# Side-chain substitutions in a minibinder against an ABM domain protein

The target was an ABM domain-containing protein from an unclassified member of candidate division NC10, and the sequence used may represent a single domain of it.

Target sequence: MTEPLTVIARARAKPGKESALEAALQALLLPTHQEPGCLFYALHRCNDIPGQFVTYERWASREALDAHLASVHVQALLSKLDALLAEPPEIVTYSVVSGGLPEKMRIG

Starting 80-residue minibinder: NKIKIWILKLYFRLMANGSIPPKTLKKVVKEIFGDDDDDDVKELRRLIEEYAKVDENDYERKRKLMRKIKKVLRKLMRKQ

The predicted pose of the binder on its target:
């Protein structure tokens, strides 16, 4: 069976490519939100590091995350990254640690 | 094309930690290299296929194959 999965993905643009990377990542938002397994997906611009972005994500299952990472829209993004990235991208998965107030542990 | 190898290493780490199955990594290898017959690309495909056949609980064999895949990825990076 499946359990929800938290993902934080990070990318950093080459100098001068900050707006282009943002636009490429922004273009993923609607297709990703249309995936049935996407519970939450939000692009963030880093305030301290120019051209660094993260997505905070929640997926219904590991299978949902796999479908996203194998999707046509993610694969299309990957083909554009050659010209845009200054360093290796990261995708890290997390599990929620229990013990707090449930309403303060939900995204949204 | 250093960035394509970065992406491949990212997907490899996701496979290694159980976030994606080997078939997803195979798809990315196909996207990046197509039908390239370079010896290191052929070895990479072979190792991923072998990894896909390992019993999910055979952690030692999985680790050995992961080390071999890492080595091939380093060779491919140096060709960039």
């Amino acid at each position: 069976m499946t359990e929800p999965l938290t993902v934080i993905a990070r990318a950093r643009a080459k100098p001068g490519k900050e707006s282009a990377l943002e636009a490429a990542l922004q273009a993923l938002l609607l297709p990703t939100h249309q995936e049935p397994g996407c519970l939450f997906y939000a692009l963030h611009r880093c305030n301290d590091i120019p051209g660094q972005f993260v997505t905070y994500e929640r997926w219904a299952s590991r299978e949902a995350l796999d479908a996203h990472l194998a999707s046509v829209h993610v694969q299309a993004l990957l083909s554009k990254l050659d010209a845009l990235l200054a360093e290796p991208p990261e995708i890290v998965t997390y599990s929620v640690v229990s013990g707090g107030l449930p309403e303060k542990m939900r995204i949204g | 094309n250093k960035i394509k190898i970065w992406i491949l290493k990212l997907y490899f780490r996701l496979m290694a930690n159980g976030s994606i199955p080997p078939k997803t990594l195979k798809k990315v290898v196909k996207e990046i290299f197509g039908d390239d017959d370079d010896d290191d690309v052929k070895e990479l495909r072979r190792l991923i296929e072998e990894y896909a056949k390992v019993d999910e609980n055979d952690y030692e064999r999985k680790r050995k194959l992961m080390r071999k895949i890492k080595k091939v990825l380093r060779k491919l990076m140096r060709k960039q």

The site comprised a helical surface running from target R62 to D82, the loop from L85 to P89, and the strand from E90 to T93. The binder's first helix lay across all three, while its following loop and second helix met the region around target D66 and A70. All structures and effects on binding described here were computed from models of the complex, and none was measured.

## Helices 1 and 2 against the target

The substitution I7→Y, in binder helix 1, was predicted to be severely damaging. Isoleucine had rested against target L78 and L81, whereas the mutant could not be placed reliably. A large ring with a polar tip probably fitted poorly into this aliphatic patch.

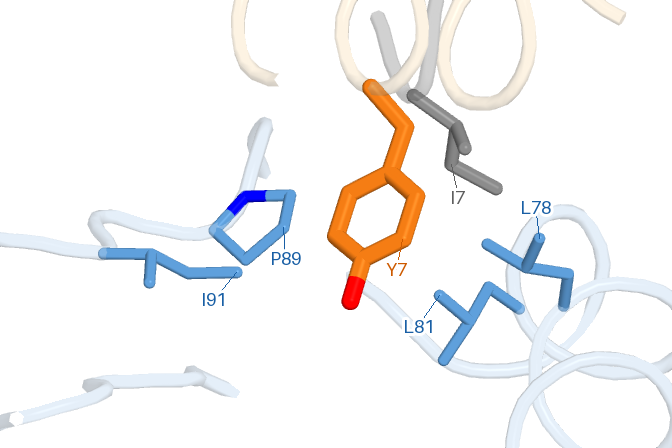
Binder I7→Y, with the old side chain in gray, the new one in orange, and target L78, L81, P89 and I91 in blue. Dashes in these pictures mark polar contacts in a single prediction; only those that persist from model to model count as bonds in the text.

In helix 2, V28→T was predicted to be neutral. Valine had only grazed target Q75, and the similarly sized threonine hydrogen-bonded to it, while binder K27 and E31 also came against Q75. The new bond may merely have repaid the cost of displacing water, and valine was retained.

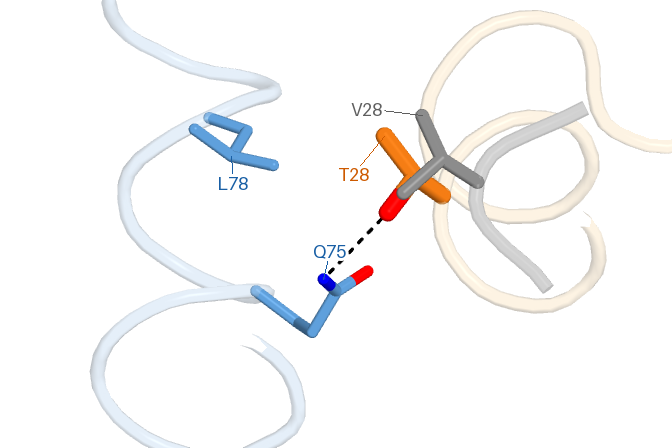
Binder V28→T beside target Q75 and L78.

The modelled interface deteriorated with L14→M in helix 1. Leucine had contacted I91 on the target strand, but no dependable arrangement emerged for the mutant. Methionine is also hydrophobic, so its flexibility or unbranched shape may have been responsible.

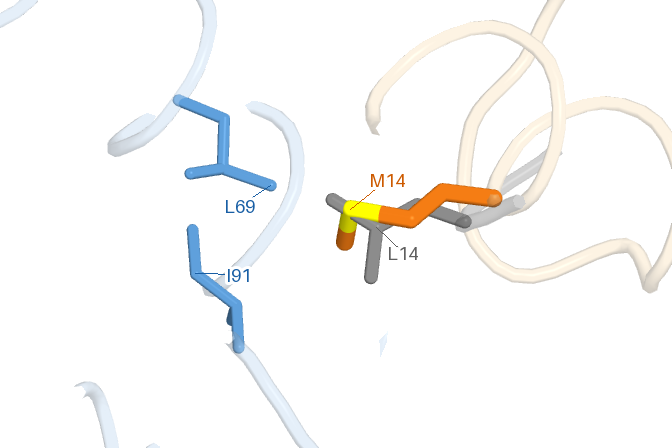
Binder L14→M with target L69 and I91.

At the same position, L14→Y was predicted to impair binding. The placement of the binder was again uncertain, leaving no contacts to compare. The space beside target I91 may have been too confined for an aromatic ring.

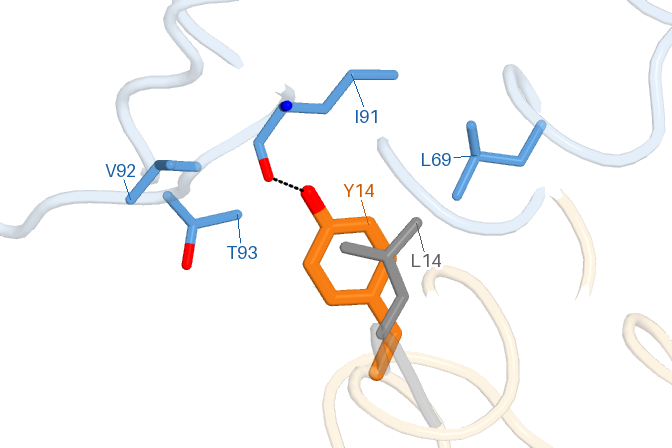
Binder L14→Y with target L69, I91, V92 and T93.

At the binder's amino terminus, N1→K was predicted to be tolerated, without benefit, and was not kept. A marginal contact with target D82 became a hydrogen bond from the binder backbone. That bond did not require lysine, whose positive charge found no salt bridge.

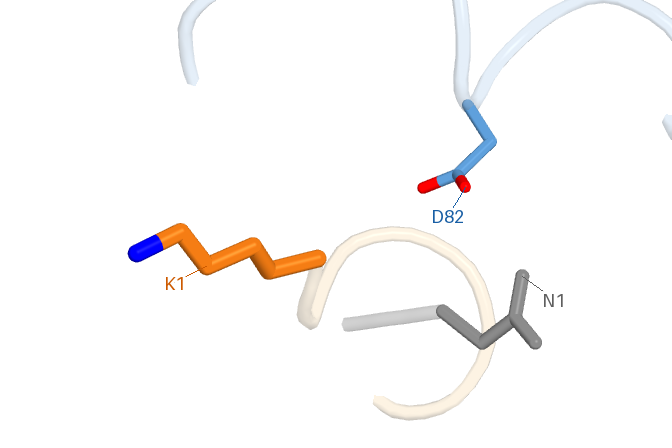
Binder N1→K near target D82.

The helix 1 substitution W6→K was predicted to be strongly deleterious. Tryptophan had covered target loop residues A86, E87 and P88, and without it the model settled on no trustworthy complex. Any attraction between lysine and E87 apparently could not replace the broad surface of the indole ring.

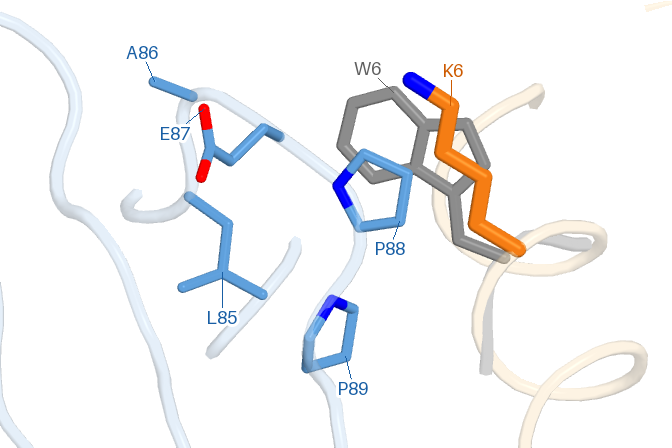
Binder W6→K, laid onto the earlier design's pose, with target L85 to P89.

## The binder's loops

E56→D was predicted to be neutral and was set aside. Neither residue made a persistent contact with the target from this loop position, so shortening the side chain while preserving its charge presumably changed little.

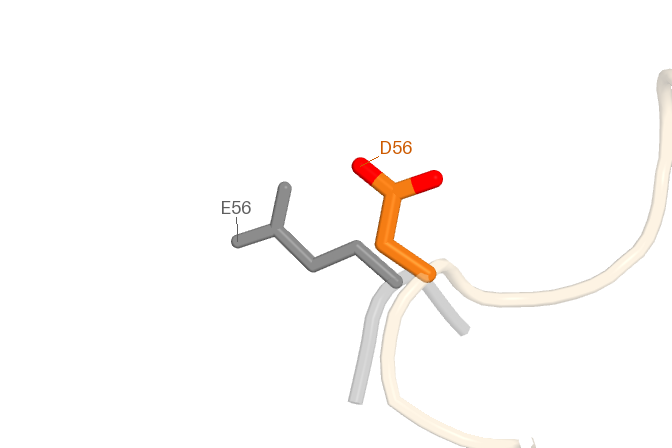
Binder E56→D, with no target residue near enough to be drawn.

P21→S, in the loop between helices 1 and 2, was predicted to improve binding greatly. Proline had simply leaned on target D66, whereas serine hydrogen-bonded to it through both backbone and side chain. Proline has neither an amide hydrogen nor a hydroxyl, so offering these donors to the carboxylate plausibly explained the gain. Binder I20 and T24 also reached target L69, and binder I7 reached P89, although W6 lost target A86. This mutant replaced the starting design as the running best.

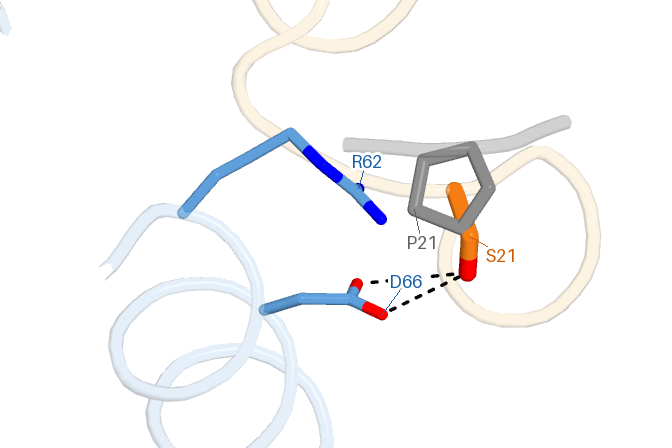
Binder P21→S with target R62 and D66.

## The target's Q75–L78 face and I91 strand

Added to that design, E31→Q in helix 2 was predicted to be advantageous. Glutamate had brushed target Q75 and S79, while glutamine formed a hydrogen bond to the Q75 backbone. The likely reason was that an amide can donate to a backbone carbonyl, which a carboxylate cannot. Binder W6 regained target A86, and I7 withdrew from target P89. The substitution was carried forward with S21.

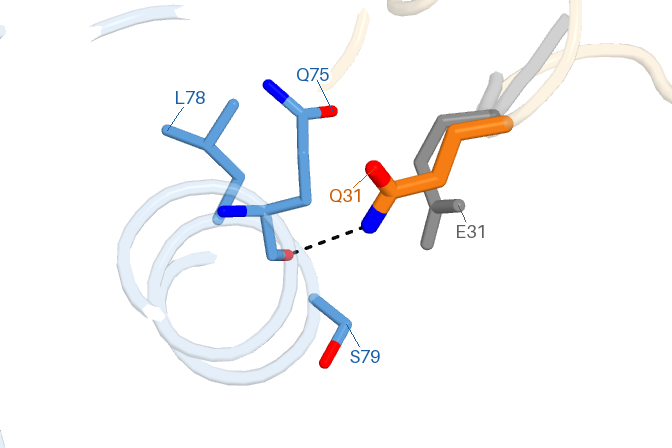
Binder E31→Q with target Q75, L78 and S79.

With L10→E in helix 1, the modelled interface deteriorated sharply. Leucine had lain along target P89, E90 and I91. Glutamate hydrogen-bonded to the I91 backbone but packed only against E90, and the bonds from binder Y11 to target L69 and from binder S19 to target R62 disappeared. Losing hydrophobic cover and placing a negative charge beside E90 probably outweighed the contacts gained.

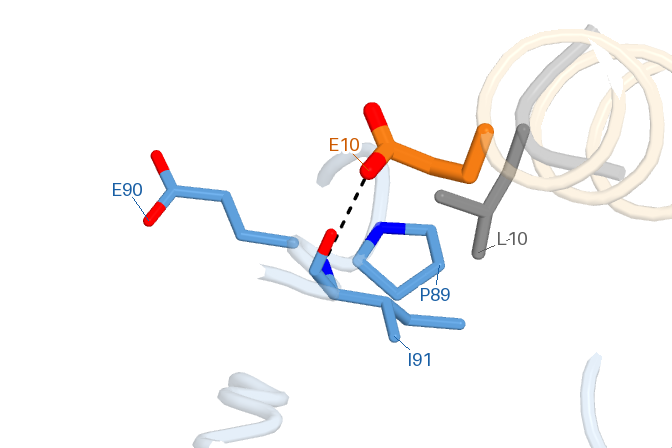
Binder L10→E against target P89, E90 and I91.

L14→I, also in helix 1, was predicted to be highly damaging. Isoleucine still touched target I91, but binder W6 lost target A86 and E87, and Y11 lost its bond to the target L69 backbone. Since binder I3 and I7 meanwhile acquired contacts, branching at the β-carbon may have shifted the seating of the whole helix.

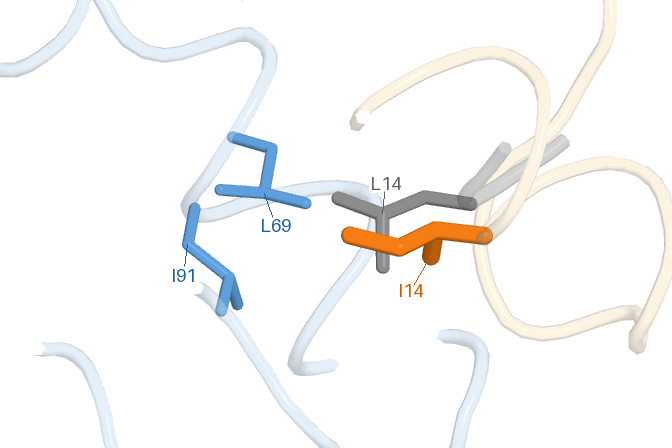
Binder L14→I with target L69 and I91.

In helix 2, I32→F was predicted to be beneficial. Isoleucine had made no lasting contact, whereas phenylalanine reached target L78, presumably extending the hydrophobic patch that binder I7 and Y11 formed around it. Binder W6 gained target L85 and K27 gained target Q75, although S19 lost its bond to target R62. The mutant became the running best.

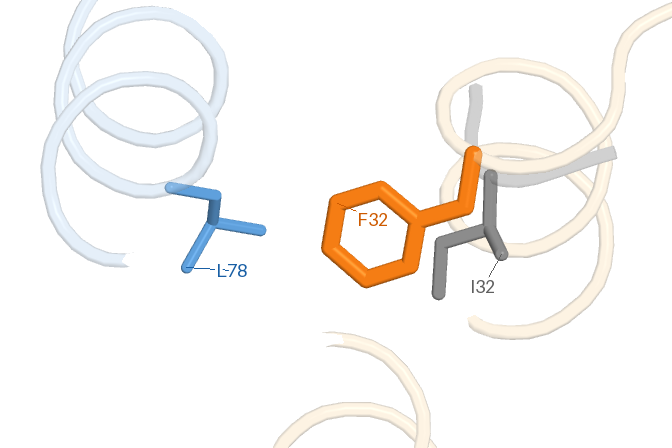
Binder I32→F beside target L78.

## Helix 2 and the preceding loop

T24→R, early in helix 2, was predicted to impair binding severely. Threonine had hydrogen-bonded to target D66 while fitting against L69 and A70. Arginine formed a salt bridge with D66 but left L69, and farther away binder I3 and W6 lost target L85 while K4 lost target D82. The long side chain may have tilted the binder, at a cost that charge pairing could not recover.

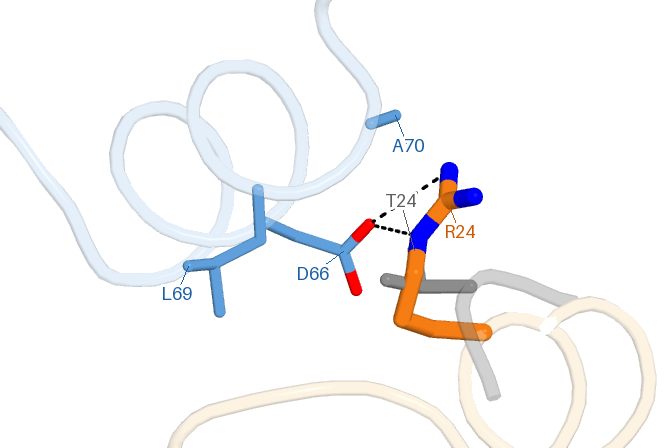
Binder T24→R with target D66, L69 and A70.

The substitution F32→Y was predicted to be deleterious. The ring stayed against target L78, and the added hydroxyl bonded to that residue's backbone. However, binder N1 lost a hydrogen bond to target D82, and binder I3 replaced I7 against target L81. Accommodating the hydroxyl may have disturbed the neighbouring packing, and phenylalanine was retained.

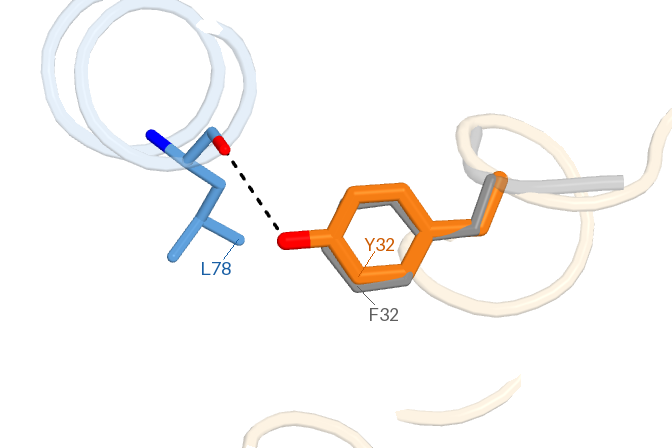
Binder F32→Y beside target L78.

The modelled interface deteriorated markedly with I20→E in the connecting loop. Isoleucine had sat against target D66 and L69, while the mutant yielded no credible binding arrangement. A carboxylate here would be expected to repel D66 and to cover L69 poorly.

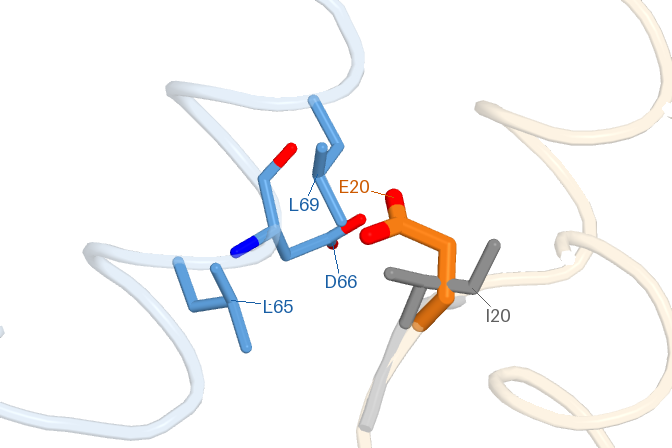
Binder I20→E, laid onto the earlier design's pose, with target L65, D66 and L69.

The adjacent substitution S19→A was predicted to be neutral and was not adopted. Both residues only skimmed target R62, L65, D66 and T93. The serine's bond to R62 was already absent from the running best, which probably made its hydroxyl dispensable.

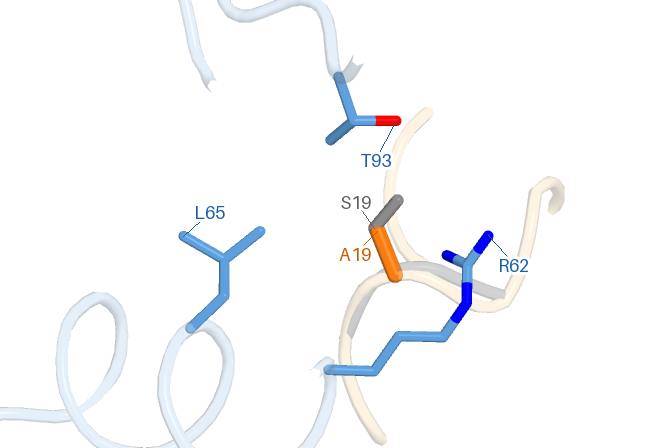
Binder S19→A with target R62, L65 and T93.

## The interface as a whole

The best design overall carried P21→S/E31→Q/I32→F. Its complex was modelled with confidence, and it was predicted to bind far better than the starting design.

Final sequence: NKIKIWILKLYFRLMANGSISPKTLKKVVKQFFGDDDDDDVKELRRLIEEYAKVDENDYERKRKLMRKIKKVLRKLMRKQ

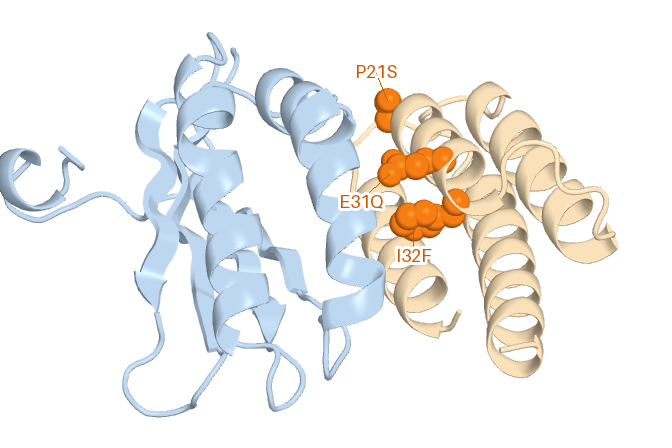
The final complex, with the target in pale blue, the binder in pale orange, and side chains that differ from the start as orange spheres.

Along binder helix 1, the predictions favored closely fitted hydrophobic residues: tryptophan at 6 over the target loop, isoleucine at 7 against target L78 and L81, and leucines at 10 and 14 on target I91. Shape appeared to matter at 14, where methionine, tyrosine and isoleucine all fared worse. Binder Y11 also spanned target L69 and L78, although it was never varied.

Against the target's helical surface, they favored small hydrogen-bond donors at binder positions 21 and 24 for D66, a hydrophobic residue at 20 for L69, a neutral amide at 31 for Q75, and a nonpolar aromatic ring at 32 for L78. Binder positions 1, 19, 28 and 56 tolerated the substitution tried at each.

The predictions disfavored the charged residues tried at 6, 10, 20 and 24, and tyrosine at 7, 14 and 32. A new hydrogen bond or salt bridge was not sufficient in itself, and several mutants that gained one while losing established packing were predicted to bind less well.